# Side-chain changes in a nanobody against an ArnR1-like winged helix-turn-helix protein

The target was an ArnR1-like winged helix-turn-helix domain-containing protein from the TACK group.

Target sequence: MMEEQLKVLKAMSEITSRVDMNTFAHKVGIDTSQTLQCMQELVSSGFIKKVGGGYAITKKGQIILKAIKPLQKENEFHFYTGLGKPTGFSAESLKDFYEIVKRVAPESLDFHLYRGDFENWSIAVLKDATIAKEIASLKVECIKGEELRQRILKAIATRYGF

Starting nanobody, numbered sequentially along the chain: DVQLVESGGGLVQPGGSLRLSCAASGFTISDYTMGWFRQAPGKEREFIGTIYLVGGNKWYAVSEKGRFTISRDNSKNTLYLQMNSLRPEDTAVYYCARLPPNGFDSYGAYWGQGTLVTVSS

Structure prediction before any mutation:
């Protein structure tokens, strides 16, 4: 999903009544033509749908909105490779977490998985017992390194539609 | 207002056992990751272990080798550290902490004032 599409989708989630396209485009911060194109792309991709005289955000759209929602500072996930060994990466949303998992040293994934950090964060912050259970199973399977990276990415992508 | 009050410290002989308590107020301990740390004289604060939200999962620093056990009593809003087979090297001020969700780092932690444990003949 392009950044402009996400801005449009986020703005749609914040409105409570019907507004004209020019007013909506101003709220989004892009021109009306581009806003309309983003809405057409969002419909085509299944994030919103036409209903009567307007639009509704689909289940797929709601999942992405949840994933991009900024976390409170105390709920951010800070990646380490060991006790006192920060990587400098901090996830400020679930989307951000997913992107960092693509890039962080595999030692960081091993460290956090086998301590139980990922499953605890999934419950405490994401409020998602289903993903927490799937992550916990990777620990039981003794998965590490690059295989662990791919399994975490697949679990999140499948659960949240990335 | 978040407060953590540790108690139960004191003098104990080598080989003895001690149970520390940490009474929490201003929050519900079952909603947070909680941990224990200690600081021996002249040393940096050392991580002991964490108790997580998920199933009461626990993680301990390798140096403990199963001598220490973290538990909590949600009805009393209290965290515990059971210490067995105590050694003179365990002499330290022991701190209870409310931790961020990653469960180990002092970043964003709330600390108690500590309780002194002395292990000596």
């Amino acid at each position: 999903m392009m950044e402009e599409q996400l801005k449009v989708l986020k703005a749609m989630s914040e409105i409570t009544s019907r507004v004209d396209m020019n007013t909506f485009a101003h709220k989004v911060g892009i021109d009306t033509s581009q806003t309309l194109q983003c809405m057409q792309e969002l419909v085509s991709s299944g994030f919103i749908k036409k209903v009567g005289g307007g639009y509704a955000i689909t289940k797929k759209g709601q999942i992405i909105l949840k994933a991009i929602k900024p976390l409170q500072k105390e709920n951010e996930f800070h990646f380490y490779t060991g006790l006192g060994k920060p990587t400098g990466f901090s996830a400020e949303s679930l989307k951000d977490f997913y992107e960092i998992v693509k890039r962080v040293a595999p030692e960081s994934l091993d460290f956090h998985l086998y301590r139980g950090d990922f499953e605890n964060w999934s419950i405490a912050v994401l409020k998602d017992a289903t993903i927490a259970k799937e992550i916990a199973s990777l620990k039981v399977e003794c998965i590490k390194g690059e295989e662990l990276r791919q399994r975490i990415l697949k679990a999140i992508a499948t659960r949240y539609g990335f | 207002d978040v407060q953590l009050v540790e108690s139960g410290g004191g003098l104990v002989q080598p080989g003895g056992s001690l149970r520390l308590s940490c009474a929490a107020s201003g929050f519900t301990i079952s909603d947070y990751t909680m941990g224990w740390f200690r600081q021996a004289p002249g040393k940096e604060r050392e991580f002991i272990g964490t108790i997580y939200l998920v199933g009461g999962n626990k993680w301990y620093a390798v140096s403990e080798k199963g001598r220490f056990t973290i538990s909590r009593d949600n009805s009393k809003n209290t965290l515990y550290l059971q210490m067995n087979s105590l050694r003179p090297e365990d002499t330290a001020v022991y701190y209870c902490a409310r931790l961020p969700p990653n469960g180990f780092d002092s970043y964003g932690a709330y600390w108690g004032q500590g309780t002194l444990v002395t292990v000596s003949s």

All structures and binding outcomes here were computed, with no experimental measurement behind them.

1. When phenylalanine was put into the binder in place of Tyr52, in CDR2, predicted affinity held. The tyrosine had hydrogen-bonded to the target's Arg115 and Asp117 and rested against Gly116 and Asn120. Phenylalanine, lacking the hydroxyl, only lay against Arg115 and Asn120, and binder Asn57 also lost its hydrogen bond to target Glu119. These polar contacts apparently brought little net gain, perhaps because they competed with water. The starting sequence remained the working design.

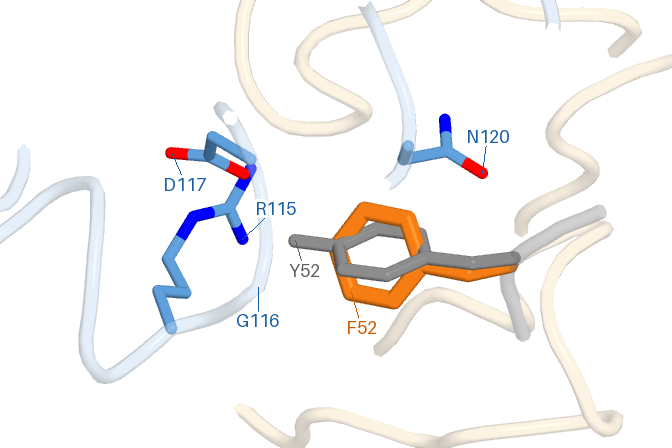
Phenylalanine (new, orange) in place of binder Tyr52 (old, gray), with target Arg115, Gly116, Asp117 and Asn120 in blue. In every panel, a dashed line is a polar contact in that particular model; the text follows the consensus of the predictions, so the two can differ.

2. This variant modeled methionine in place of Phe104, in CDR3, and it appeared to enhance binding greatly. The ring had contacted target Tyr80, Leu83, Phe111 and Arg115; methionine kept Tyr80 and Phe111 and exchanged the others for His112. The gain came despite the loss of hydrogen bonds from binder Asn57, Asp105 and the Asn102 backbone to target Glu119, Tyr80 and Arg115, respectively. My reading is that a flexible hydrophobic chain fitted among these aromatic residues better than a rigid ring did. Met104 was carried forward.

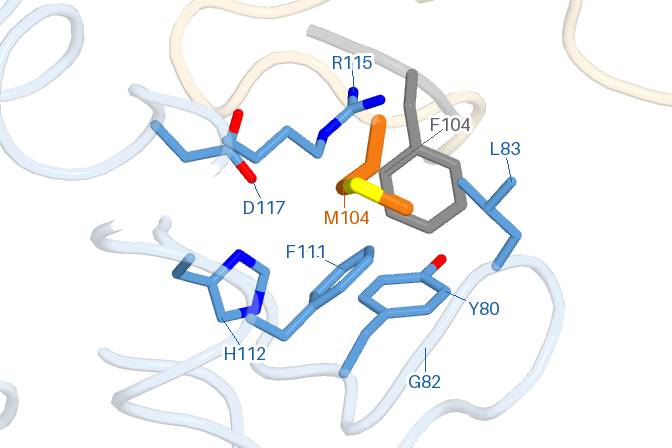
Methionine in place of binder Phe104, with target residues including Tyr80, Leu83, Phe111, His112 and Arg115.

3. Once tryptophan was introduced in place of Leu53, in CDR2, the nanobody became a far weaker binder in the prediction. Leucine had sat against target Asn120 and hydrogen-bonded to it through its own backbone. With tryptophan the complex could not be modeled reliably, so there were no new contacts to interpret. The indole may have been too bulky for this site, and the change was dropped.

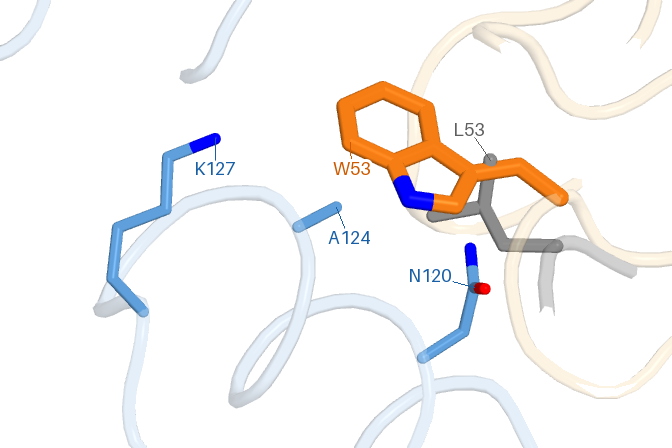
Tryptophan in place of binder Leu53, with target Asn120, Ala124 and Lys127.

4. With aspartate in place of Asn102, in CDR3, computed affinity rose. Asparagine had leaned on target Phe77 and hydrogen-bonded to the backbone of His78. Aspartate preserved that arrangement and added a hydrogen bond to the His78 side chain. A carboxylate of nearly the same shape as the amide is a good partner for an imidazole, which probably explains the gain. Asp102 joined Met104 in the working design.

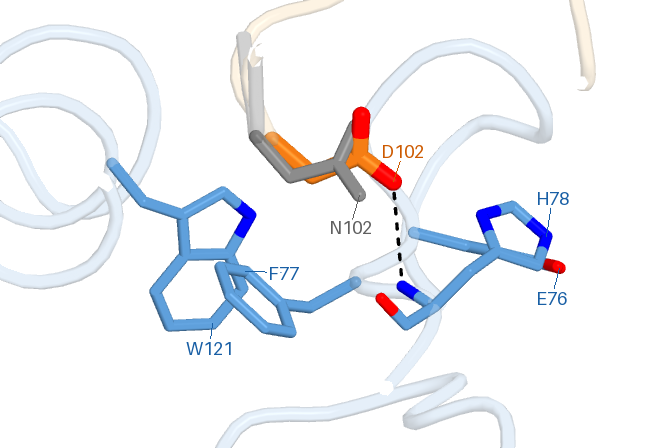
Aspartate in place of binder Asn102, with target Glu76, Phe77, His78 and Trp121.

5. Modeled next was glutamate in place of Asp102, and it appeared to impair binding. Glutamate still touched target Phe77 and His78, but aspartate's hydrogen bonds to the His78 backbone and side chain were gone. Since the charge was unchanged, the likely cause was the extra methylene, which would carry the carboxylate out of register. Aspartate stayed.

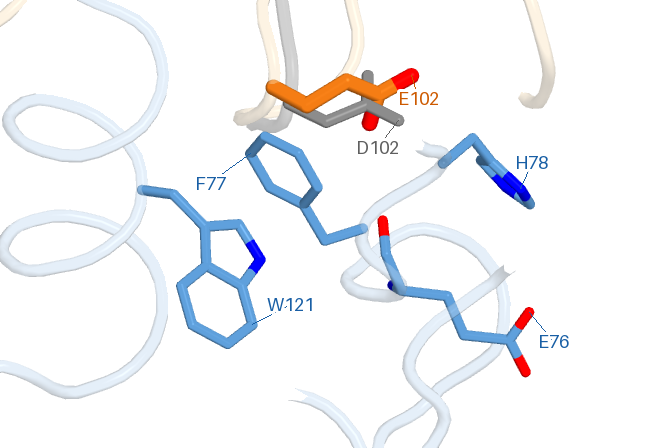
Glutamate in place of binder Asp102, with target Glu76, Phe77, His78 and Trp121.

6. Once lysine stood in place of Asn57, in CDR2, the nanobody was predicted to bind neither more tightly nor more weakly. In the working design Asn57 had regained its hydrogen bond to target Glu119, and lysine turned this into a salt bridge. Binder Leu53 also came against target Asn120, while binder Tyr107 moved from target His78 to Lys73. The cost of desolvating and ordering a lysine may have canceled the attraction between the charges. Asn57 was retained.

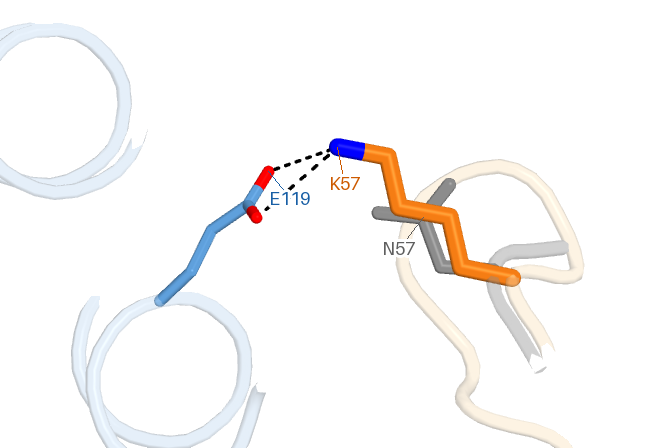
Lysine in place of binder Asn57, with target Glu119.

7. When isoleucine went in place of Ser106, in CDR3, predicted affinity stayed about level. Serine had hydrogen-bonded to target Tyr80, whereas isoleucine found no lasting partner. The neighboring contacts shifted: binder Met104 traded target His112 for Arg115, and binder Asp105 took over from Tyr107 against target His78. The serine's hydrogen bond was evidently dispensable, or else compensated by these shifts. The working design was unchanged.

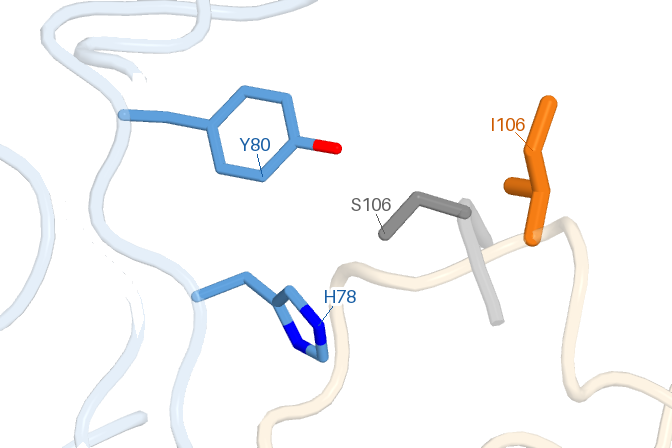
Isoleucine in place of binder Ser106, with target His78 and Tyr80.

8. The change modeled here was proline in place of Gly103, in CDR3, and it appeared to impair binding severely. The glycine backbone had hydrogen-bonded to target Arg115, but the proline variant gave no trustworthy placement on the target. Proline removes the backbone NH and restricts the torsion angles, and either could have upset the loop between Asp102 and Met104. Glycine was kept.

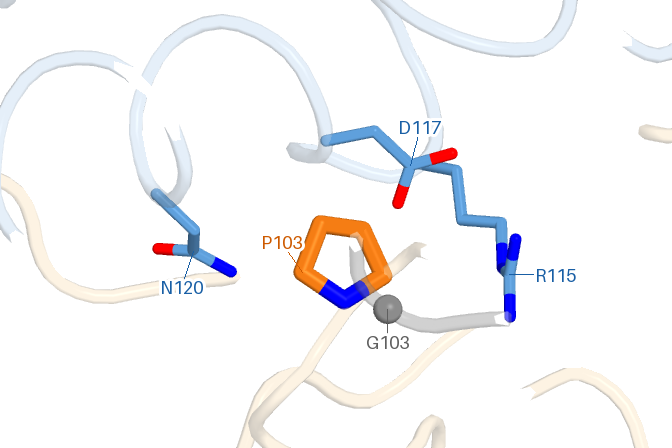
Proline in place of binder Gly103, with target Arg115, Asp117 and Asn120.

9. Introducing asparagine in place of Tyr107, in CDR3, made the modeled binding neither tighter nor weaker. The tyrosine had rested on target His78. Asparagine maintained that contact and added a hydrogen bond to the backbone of target Lys73. An aromatic ring therefore seemed unnecessary here, but the new bond brought no evident advantage, and the change was not adopted.

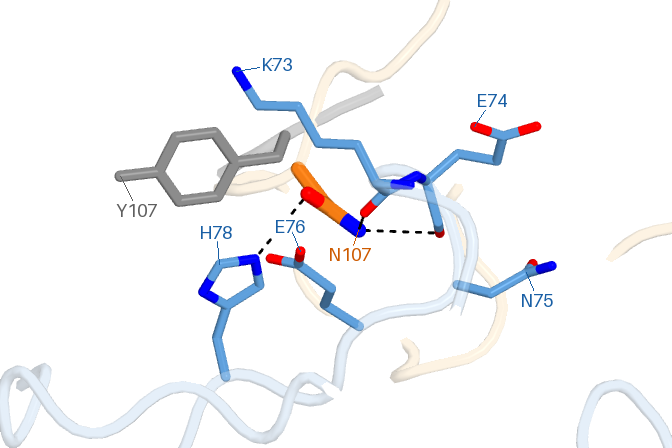
Asparagine in place of binder Tyr107, with target Lys73, Glu74, Asn75, Glu76 and His78.

10. When phenylalanine was put in place of Tyr107, computed affinity held. Unlike the tyrosine, which lay against target His78, phenylalanine made no persistent contact with the target. That this went unpenalized suggested that position 107 contributed little to binding. The working design kept its tyrosine.

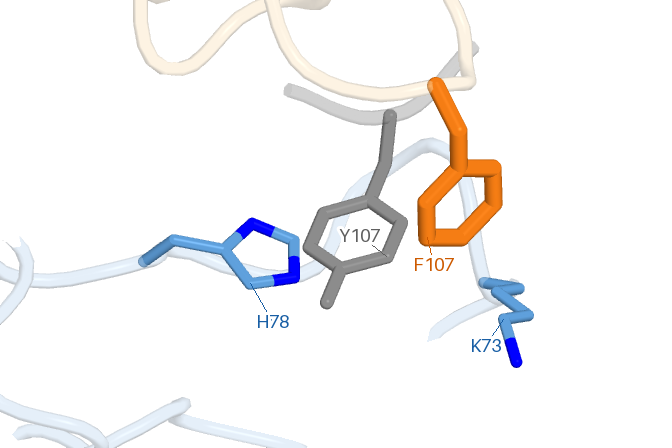
Phenylalanine in place of binder Tyr107, with target Lys73 and His78.

11. This variant modeled tyrosine in place of Leu53, and it appeared to leave binding unaffected. Like leucine, tyrosine contacted target Ala124 and hydrogen-bonded through its backbone to Asn120. Binder Val54 gained packing and a backbone hydrogen bond with the same asparagine, to no clear benefit. The site could thus accept an aromatic ring, so the trouble with tryptophan probably lay in its broader, fused shape. Leu53 remained.

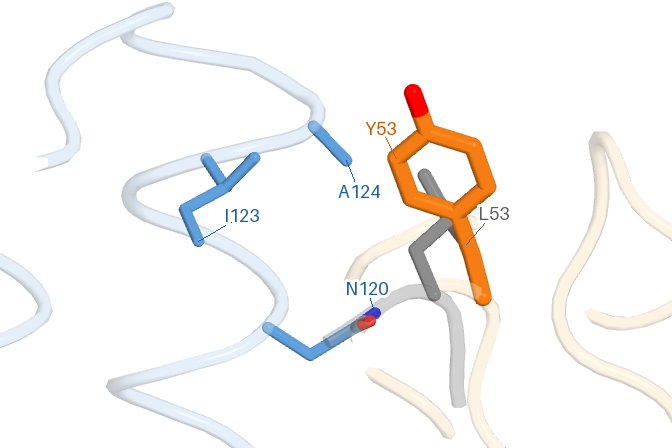
Tyrosine in place of binder Leu53, with target Asn120, Ile123 and Ala124.

12. Once threonine was introduced in place of Leu53, the nanobody was expected to bind about as tightly as before. Threonine gave up leucine's contact with target Ala124, kept the backbone hydrogen bond to Asn120, and also bonded to that residue through its side chain. Leucine, tyrosine and threonine all shared the backbone interaction, which I suspect mattered more than the particular side chain. The change was not carried forward.

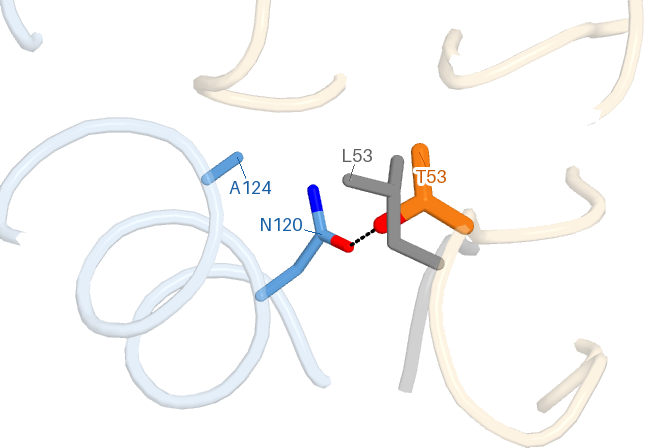
Threonine in place of binder Leu53, with target Asn120 and Ala124.

13. With glutamine in place of Trp59, in CDR2, predicted affinity fell sharply. The indole had lain against target Leu83 and Arg115, whereas glutamine only grazed Tyr114, Arg115 and Lys139. Binder Thr50 lost its hydrogen bond to target Arg115, the binder's Leu53 backbone let go of target Asn120, and binder Tyr107 picked up target Lys73. A broad aromatic face suits both a leucine and the flat guanidinium of an arginine, and removing it seems to have loosened CDR2 more widely. Trp59 was retained.

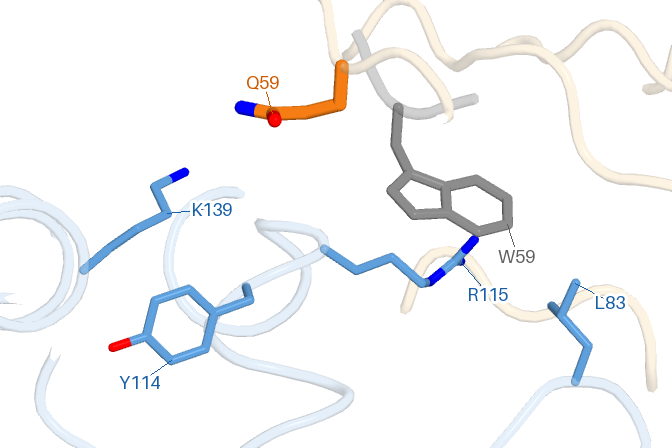
Glutamine in place of binder Trp59, with target Leu83, Tyr114, Arg115 and Lys139.

14. Leucine was modeled in place of Gly103, and it appeared to weaken binding greatly. Where glycine had offered a backbone hydrogen bond to target Arg115, this variant yielded no dependable binding geometry. Taken with the proline result, this suggested that the position either lacked room for a sizable side chain or needed a backbone conformation favored by glycine. The working design kept Gly103.

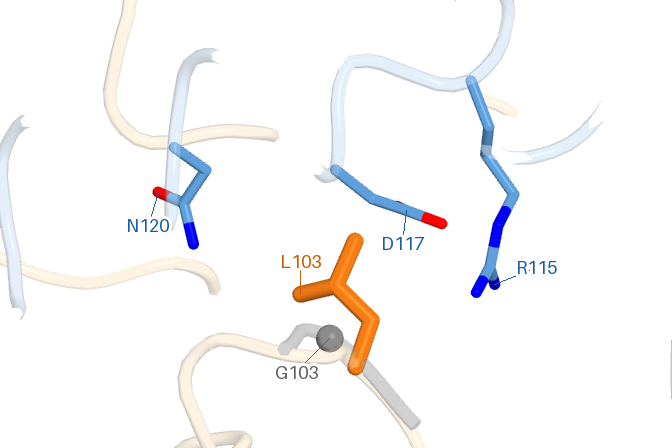
Leucine in place of binder Gly103, with target Arg115, Asp117 and Asn120.

15. Once arginine stood in place of Tyr107, predicted binding became neither tighter nor weaker. The contact with target His78 gave way to a salt bridge with Glu76, but the arginine also came near the positive charge of target Lys73. Attraction and repulsion may have balanced, although the indifference of this position to every change tried is the simpler explanation. Tyr107 stayed.

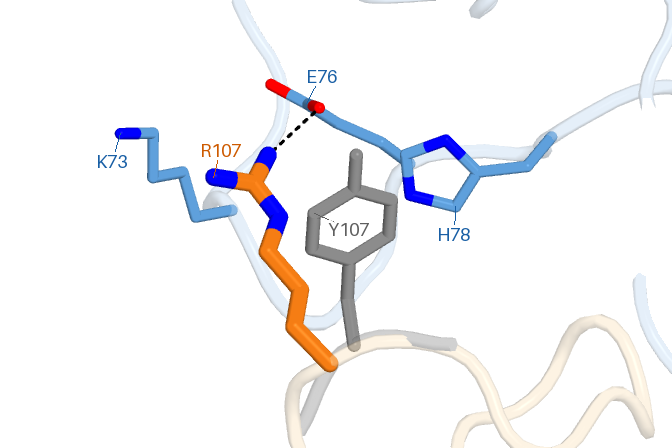
Arginine in place of binder Tyr107, with target Lys73, Glu76 and His78.

16. When arginine was put in place of Asp102, computed affinity fell steeply. Aspartate had engaged target Phe77 and His78. Arginine left Phe77, spread over Glu74, Glu76 and His78, and hydrogen-bonded to the Lys73 backbone and to both the backbone and side chain of His78; binder Met104 also reached target Leu83. However, binder Thr50 lost its hydrogen bond to target Arg115, and the backbones of binder Leu53 and Pro101 lost theirs to target Asn120. The long, oppositely charged side chain probably made its local contacts at the expense of the overall fit, and it was rejected.

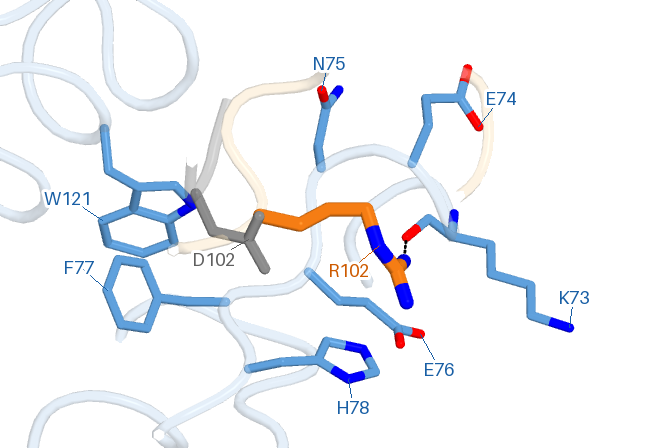
Arginine in place of binder Asp102, with target Lys73 through His78 and Trp121.

The best design overall carried methionine in place of Phe104 and aspartate in place of Asn102. It was predicted to bind far better than the starting nanobody, and its interface was modeled with confidence.

Final sequence: DVQLVESGGGLVQPGGSLRLSCAASGFTISDYTMGWFRQAPGKEREFIGTIYLVGGNKWYAVSEKGRFTISRDNSKNTLYLQMNSLRPEDTAVYYCARLPPDGMDSYGAYWGQGTLVTVSS

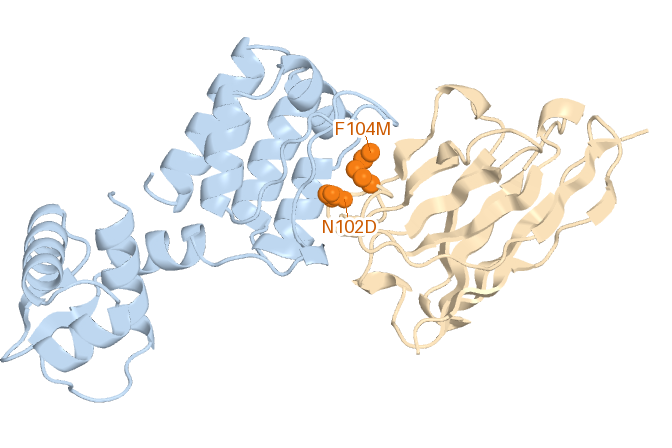
The whole final complex, with the target pale blue, the binder pale orange, and binder Asp102 and Met104 as orange spheres.

For this target, the predictions favor a precisely fitted stretch of CDR3. Binder position 102 does best with a short carboxylate facing target His78, position 103 with glycine beside target Arg115, and position 104 with flexible, hydrophobic methionine among target Tyr80, Phe111 and His112. In CDR2 they favor tryptophan at 59 against target Leu83 and Arg115. The hydrogen bonds from binder Thr50 to target Arg115, and from the binder backbone at 53 and 101 to target Asn120, also look worth preserving, since losses among them accompanied large predicted declines.

Binder positions 52, 57, 106 and 107 tolerated the changes tried without improving, as did 53 with tyrosine or threonine, so an added hydrogen bond or salt bridge should not be assumed to help. The predictions argue against tryptophan at 53, glutamine at 59, the longer glutamate or arginine at 102, and proline or leucine at 103.